The target is an HNH endonuclease family protein from Actinotignum.

Target sequence: MLRRDLAGVTFWSGKSTPPGCVVATGTLRDPYSGTEISFDRARAPEAVTIDHVVALYDAWRAGAQDWDADTRAQFATDPLNLLAVSGAANKEKGHATAAQWLPDNPAFVCEYAARQVAVKRAYGLRVDDDERHALHEVLSDCVR

Starting nanobody, numbered sequentially along the chain: EVQLVESGGGLVQAGGSLRLSCVASGINLEGNLTAWYRQPPGNERDWVATIVNDYTDYADSVKGRFTVSRDNAKNTLYLQMNSLEPEDTATYYCWDFLHDIWGQGTLVTVSS

Co-folded model of the target and the binder:
């Protein structure tokens, strides 16, 4: 995900790491806050984190506890549900549903809601009434 | 290599308490969804409790008696079991959701 989501990347060349697999540095335009963040794994690895867009606890309560191992493995690596974001924004989001938290970045809120719907549909996850209403409100204002 | 190791099991009288530990290596438990399961003799594994950061959830059969917690500095998951009943007799396993990794288990026997 870091290779996909960061610009100007350099890679970690550690002994046990295949070349080009571990991003050492880069620049993130944080989709959640809309700000630009310089990432340096050696100095501040937590400044950028990989978020599960549908949070793990949300998924667990919505049906993921009943998944088989193949479904869990697919979810774990699904790029639709993985996004490089600021550590600060990810901490604020926590495990909130779209009814409880939305990105501050107005340029990303439609994509966020679309990802929430797509992941929950693809994995058969439950959406409660408040969450459904919040997602519908966001998406009804989206151009696409 | 990712590894989970449970300890703290043993023999206890009904009404007693035990605290189980699960030490993780190769993964950082902070931010991960982890859980306790138990397997009674001759039965399937049953879910007991789940923790991810500040969020916890429990099976109805253990609510109010068991508490799951985590010490991030020690990379260790705990299960505090109070008011134990003979029906709690089982091998207890810790489990990591995303990696699908199980520990070896620790046996808890509750005598009447």
């Amino acid at each position: 995900m870091l290779r996909r989501d960061l610009a100007g990347v350099t890679f970690w060349s550690g002994k046990s790491t295949p070349p080009g697999c571990v991003v050492a540095t880069g620049t993130l335009r944080d989709p959640y806050s809309g700000t630009e963040i310089s990432f340096d794994r050696a100095r501040a690895p937590e400044a950028v984190t990989i978020d599960h867009v549908v949070a793990l606890y949300d998924a667990w309560r919505a049906g993921a506890q009943d998944w088989d191992a193949d479904t869990r493995a697919q979810f774990a690596t699904d790029p639709l549900n993985l996004l490089a974001v600021s550590g600060a924004a990810n901490k604020e989001k926590g495990h909130a549903t779209a009814a409880q938290w939305l990105p501050d970045n107005p340029a990303f809120v439609c994509e966020y809601a679309a990802r929430q719907v797509a992941v929950k549909r693809a994995y058969g996850l439950r959406v409660d009434d408040d969450e459904r209403h919040a997602l519908h409100e966001v998406l009804s204002d989206c151009v696409r | 290599e990712v590894q989970l190791v449970e300890s703290g099991g043993g023999l206890v009288q009904a009404g007693g308490s035990l605290r189980l530990s699960c030490v993780a290596s190769g993964i950082n438990l902070e931010g991960n969804l982890t859980a306790w399961y138990r397997q009674p003799p001759g039965n399937e594994r049953d879910w007991v409790a789940t923790i991810v950061n500040d969020y916890t959830d429990y099976a109805d059969s253990v609510k109010g008696r068991f508490t799951v917690s985590r010490d991030n500095a020690k990379n260790t998951l705990y299960l505090q079991m109070n008011s134990l009943e003979p029906e709690d007799t089982a091998t207890y396993y810790c489990w990591d959701f995303l990696h699908d990794i199980w520990g070896q288990g620790t046996l808890v026997t509750v005598s009447s």

All structures and binding effects here are computed, and none has been measured.

Q: If we swap in Leu33Val, in the binder's CDR1, does it hold onto the target any differently?

A: Yes, it is predicted to lose much of its hold. In the starting design, our first template, Leu33 rests against the target's Leu56 and Trp60, both in a helix. With valine, the complex cannot be placed with confidence, so there are no new contacts to compare. Valine is just as nonpolar but a carbon shorter, which suggests that this patch needs leucine's reach. The template stays.

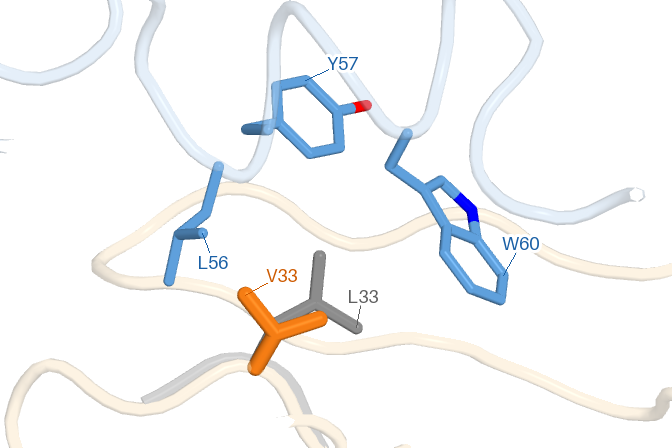
Leu33Val laid onto the earlier design's pose near target Leu56, Tyr57 and Trp60, with the old side chain gray, the new one orange and target residues blue. Throughout, dashed lines are the polar contacts of just the one model drawn; only those that persist from model to model count as bonds in the text.

Q: Evaluate Asp54Glu, in CDR2: better binder, worse binder, or equivalent?

A: Better binder, by prediction. The swap keeps the negative charge and lengthens the side chain by one methylene. Neither residue makes a lasting contact with the target, so the contacts do not explain the gain. This variant becomes the template.

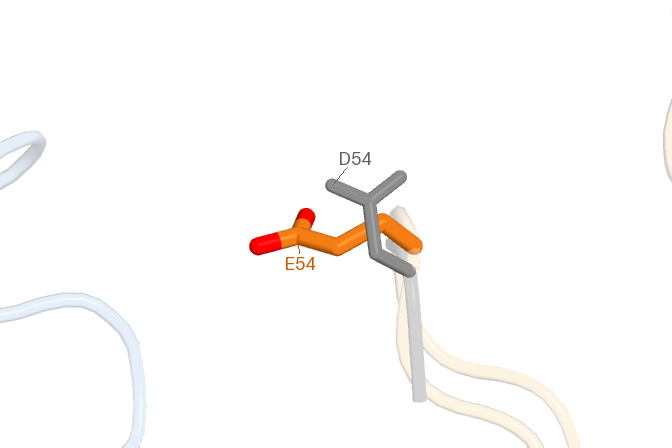
Asp54Glu, with no target residue near enough to draw.

Q: Rate Leu98Ile, in CDR3, as a modification to the binder's binding.

A: Very harmful, the prediction says. Leu98 lies against the target's Leu56 and Ala76, whereas the isoleucine variant has no reliable bound arrangement. The two residues are isomers, but isoleucine branches next to the backbone and leucine one carbon farther out. Shape therefore seems to matter here, beyond being hydrophobic. Leu98 is kept.

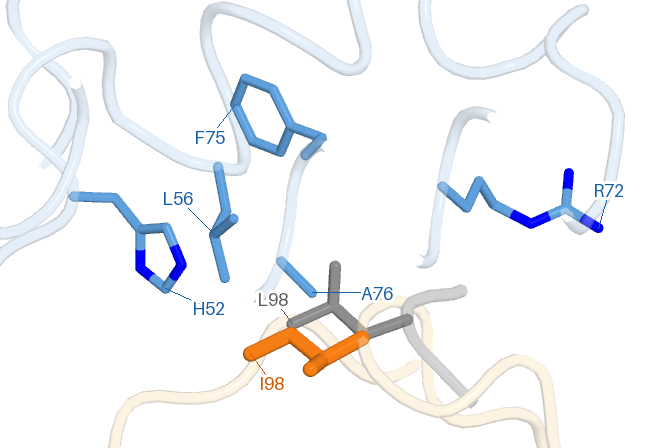
Leu98Ile beside target His52, Leu56, Arg72, Phe75 and Ala76.

Q: Does the binder hold on any differently if we swap in Asn32Ala, in CDR1?

A: Yes, its modelled hold is far weaker. Position 32 has no consistent contact with the target as either asparagine or alanine. Elsewhere, the binder's Asn53 even gains a hydrogen bond to the target's His95, which sits in a loop. The contacts leave the drop unexplained, and the template is unchanged.

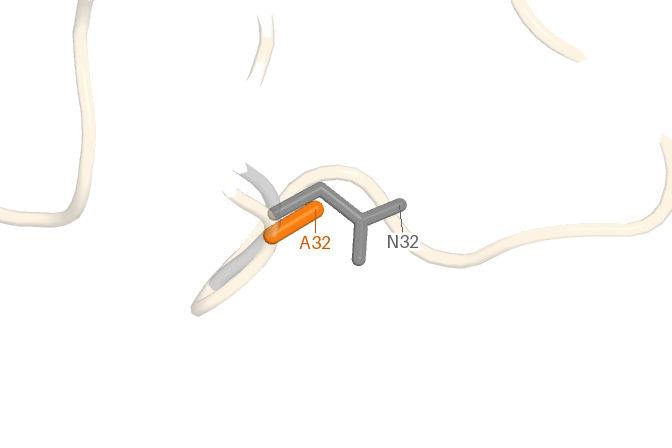
Asn32Ala, with no target residue within drawing range.

Q: Evaluate Phe97Tyr, in CDR3: better, worse, or equivalent?

A: A much worse binder, as computed. Phe97 nestles among the target's Trp60, Ala64, Trp67 and Arg72, and its backbone hydrogen-bonds to Arg72. Tyrosine adds only a hydroxyl, yet the model no longer settles on a trustworthy complex. A plausible reading is that this largely nonpolar pocket has no room for the hydroxyl, or no partner to repay it for leaving water. Phe97 stays.

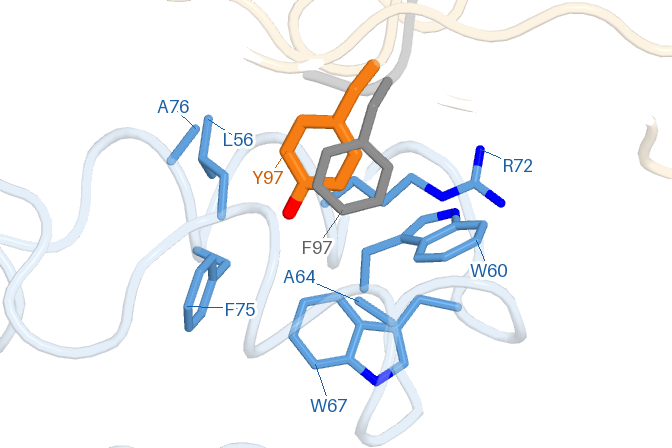
Phe97Tyr among target Leu56, Trp60, Ala64, Trp67, Arg72, Phe75 and Ala76.

Q: Rate Leu98Gly, in CDR3, for its effect on binding.

A: Most likely very harmful, going by the model. Glycine removes the side chain that met the target's Leu56 and Ala76, and no dependable docking results. Both the lost nonpolar surface and a more flexible loop could contribute. The template keeps its leucine.

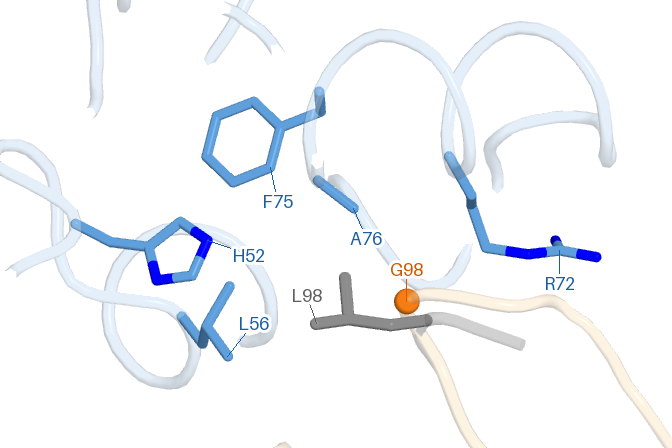
Leu98Gly near target His52, Leu56, Arg72, Phe75 and Ala76.

Q: If we swap in Asn53Asp/Asp100Ser, in CDR2 and CDR3, does the binder hold on any differently?

A: Yes, it is predicted to hold on better. Asn53 only grazes the target's His95, while Asp53 hydrogen-bonds to it, as suits a carboxylate facing a histidine ring. Asp100 leans on the target's Arg72 and forms a salt bridge with it; Ser100 makes a hydrogen bond instead. The binder's Phe97 also picks up contacts with the target's Leu56 and Phe75.

The swaps arrive together, so neither can take the credit alone. The pair does show that a design can give up a salt bridge and still improve. Both swaps enter the template.

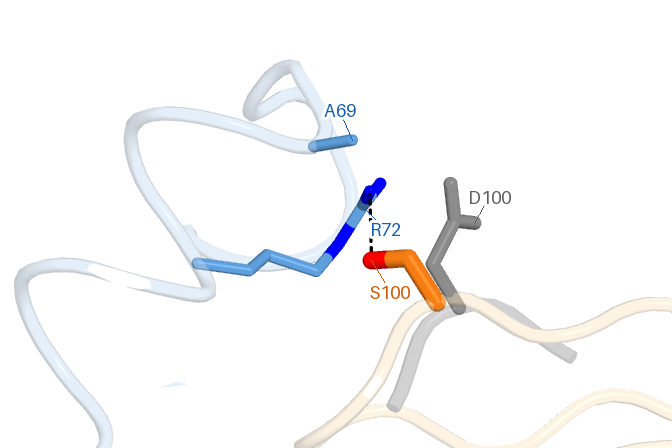
Asp100Ser beside target Ala69 and Arg72.

Q: Evaluate Ser100Tyr, in CDR3: better binder, worse binder, or equivalent?

A: Worse binder, in the prediction. Serine's hydrogen bond to the target's Arg72 gives way to a tyrosine lying against Ala69 and Arg72. The ring covers more surface, but that apparently does not make up for a small, well-placed polar group. Ser100 remains.

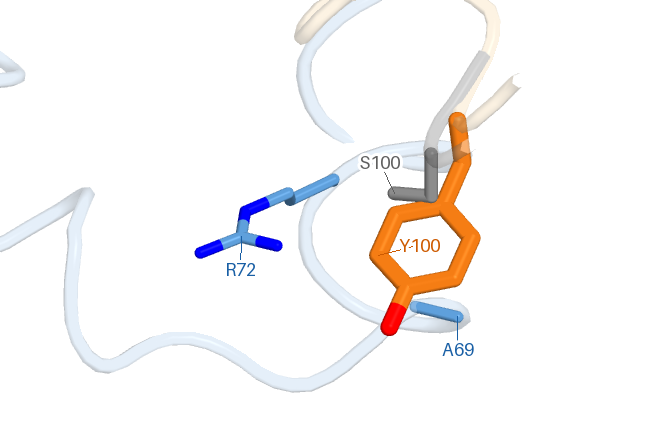
Ser100Tyr beside target Ala69 and Arg72.

Q: Rate Asp53Pro, in CDR2, as a modification to binding.

A: Strongly harmful, by computation. Asp53 hydrogen-bonds to the target's His95, and proline keeps no regular contact with the target at all. Its side chain cannot form hydrogen bonds, and its ring restricts the backbone, so the cost may combine a lost bond with a distorted loop. The template retains Asp53.

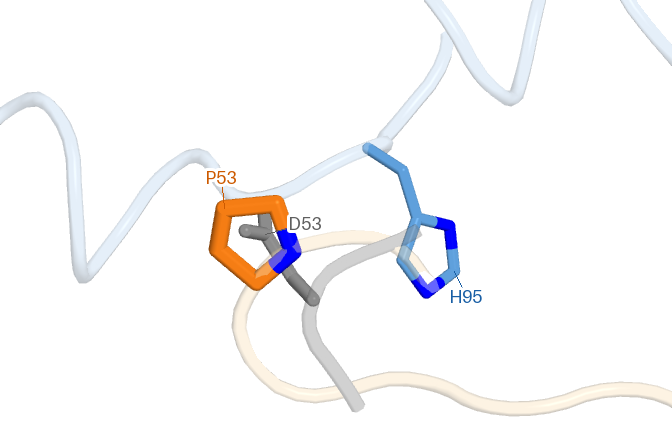
Asp53Pro near target His95.

Q: If we swap Asn32Ala into CDR1 of the present template, does the hold change?

A: Yes, the binder is expected to hold on better. Asn32 just brushes the target's Leu56, and alanine makes no persistent contact. Meanwhile the binder's Phe97 gains a backbone hydrogen bond to the target's Arg72 and loses touch with Phe75, so the benefit may be indirect, through how CDR3 sits.

The same swap fared far worse before Asn53Asp/Asp100Ser was in place, a reminder that an outcome belongs to its sequence background. Ala32 joins the template.

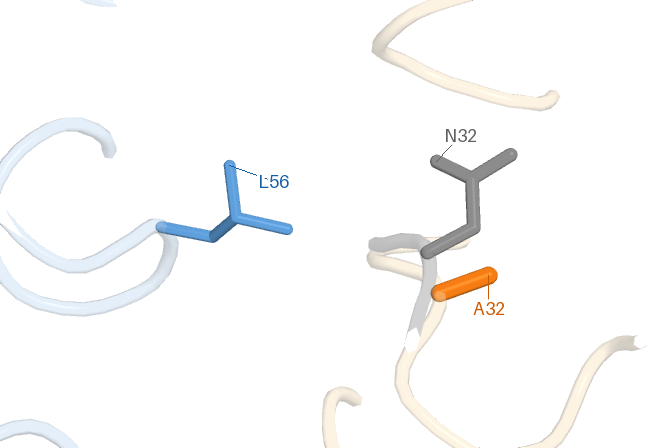
Asn32Ala near target Leu56.

Q: Evaluate Leu98Val, in CDR3: better, worse, or equivalent?

A: Worse binder, as modelled. Leucine spans the target's Leu56 and Ala76, but valine touches only Ala76. The binder's framework residue Trp47 also loses its contact with the target's Gln65. The shorter side chain probably cannot bridge the two sides of this nonpolar site. The template stands.

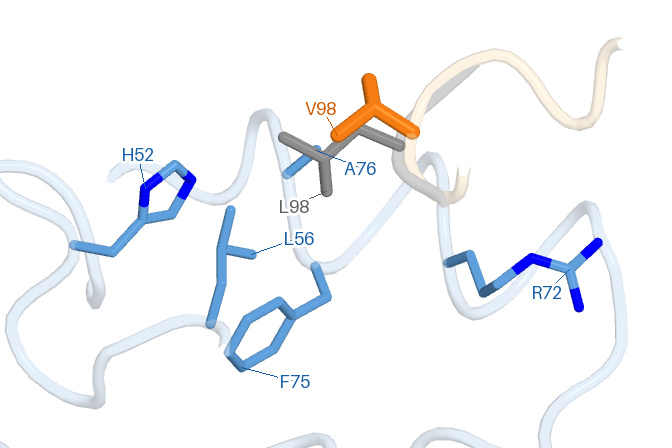
Leu98Val beside target His52, Leu56, Arg72, Phe75 and Ala76.

Q: Rate Leu98Ile, in CDR3 of the present template, as a modification to binding.

A: Harmful, most likely, though the predicted loss is milder than on the earlier template. This time the contacts can be read. Like valine, isoleucine keeps the target's Ala76 and misses Leu56, and the binder's Trp47 again parts from the target's Gln65. Since isoleucine matches leucine in size, the inference is that leucine's more distant fork is what reaches Leu56. Leu98 stays.

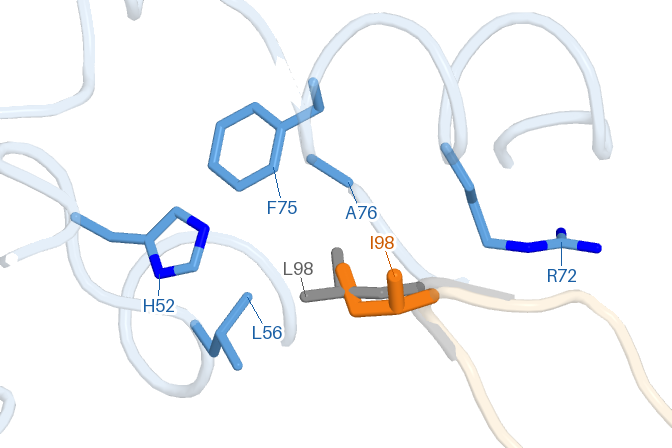
Leu98Ile with target His52, Leu56, Arg72, Phe75 and Ala76 around it.

Q: If we swap in Thr50Leu/Ser100Asp, in CDR2 and CDR3, does the binder hold on any differently?

A: Yes, its predicted hold falls sharply. Thr50 sits against the target's Trp60, and the larger leucine touches Tyr57 as well. Asp100 loses serine's hydrogen bond and only skims the target's Ala69 and Arg72, with no salt bridge. The binder's Trp47 loses the target's Gln65, and Phe97 loses its backbone bond to Arg72.

Leucine may crowd the aromatic patch, aspartate may unsettle CDR3, or both; this variant cannot separate them. Neither swap is kept.

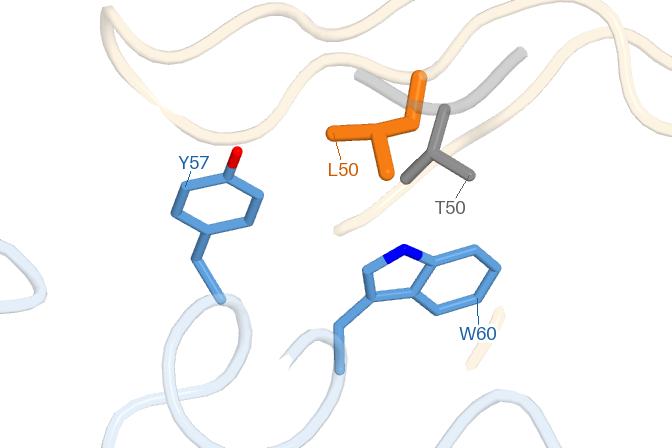
Thr50Leu beside target Tyr57 and Trp60.

Q: Evaluate Asp53Ser/Ser100Asp, in CDR2 and CDR3: better binder, worse binder, or equivalent?

A: A far worse binder, by prediction. Ser53 still hydrogen-bonds to the target's His95, and Asp100 does form a salt bridge with the target's Arg72. However, the binder's Phe97 again loses its backbone bond to Arg72, and Trp47 its contact with the target's Gln65.

Both variants containing Ser100Asp lose that backbone bond and fare badly, which casts suspicion on the aspartate. It is never tested alone, though, and losing the charge at position 53 could also matter. The template is unchanged.

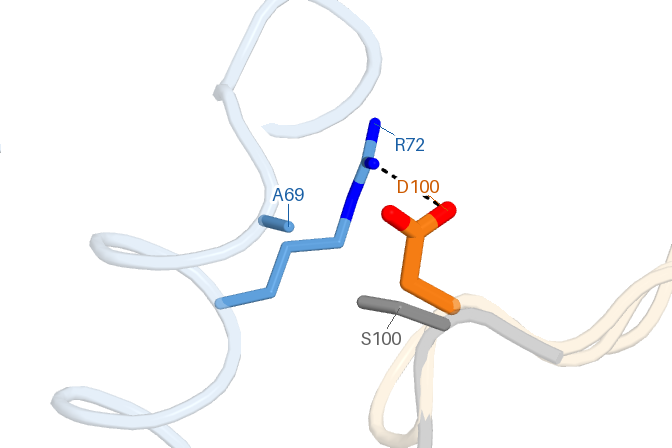
Ser100Asp beside target Ala69 and Arg72.

Q: Rate Tyr55Asp, in CDR2, as a modification to the binder's binding.

A: Very harmful, according to the model. Tyr55 lies against the target's Tyr57 and His95, whereas aspartate keeps only Tyr57. A short, charged side chain is probably a poor substitute for a broad ring against these two ring-bearing residues. The binder's Trp47 also separates from the target's Gln65, but so many different swaps lose that contact that it says little about this one. Tyr55 is retained.

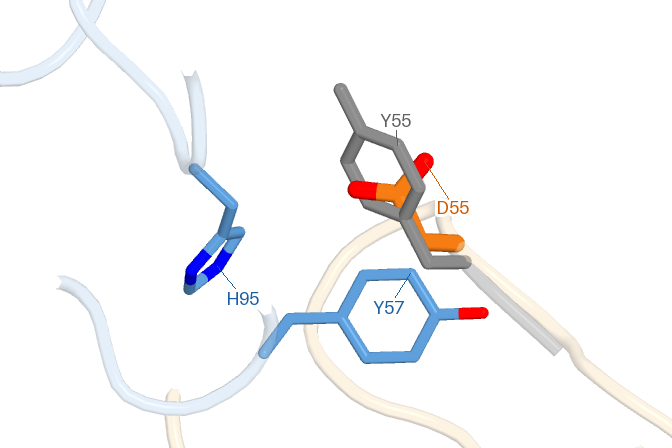
Tyr55Asp near target Tyr57 and His95.

The best design overall carries Asn32Ala/Asn53Asp/Asp54Glu/Asp100Ser. It is predicted to bind far better than the starting nanobody, and its interface is modelled with confidence.

Final sequence: EVQLVESGGGLVQAGGSLRLSCVASGINLEGALTAWYRQPPGNERDWVATIVDEYTDYADSVKGRFTVSRDNAKNTLYLQMNSLEPEDTATYYCWDFLHSIWGQGTLVTVSS

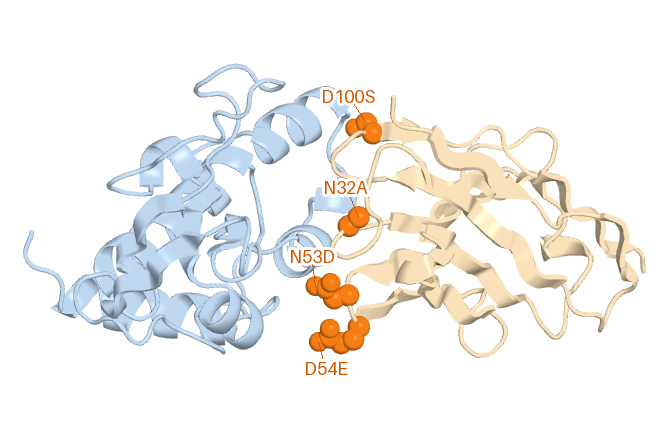
The whole final complex, with the target pale blue, the binder pale orange and the side chains that differ from the start as orange spheres.

The predictions favor a closely fitted nonpolar core over the target's helical Leu56 and Trp60. In the binder, that means leucine at 33, leucine at 98 to span the target's Leu56 and Ala76, and phenylalanine at 97 in the pocket that includes Trp60, Ala64, Trp67 and Arg72. The binder's Trp47, Thr50 and Trp95 also meet the target's Trp60, and its Val52 meets Tyr57 and His95, though none of these is varied alone.

Around that core, the predictions favor an aromatic ring at binder position 55, with Asp53 hydrogen-bonding to the target's His95 and a small polar Ser100 bonding to the target's Arg72. Glu54 and Ala32 help without steady contacts, the alanine only in the later background.

They disfavor valine at binder position 33, shorter or β-branched residues at 98, a hydroxyl on the ring at 97, proline at 53, aspartate at 55 and tyrosine at 100. More tentatively, they also weigh against aspartate at 100, even when it forms a salt bridge.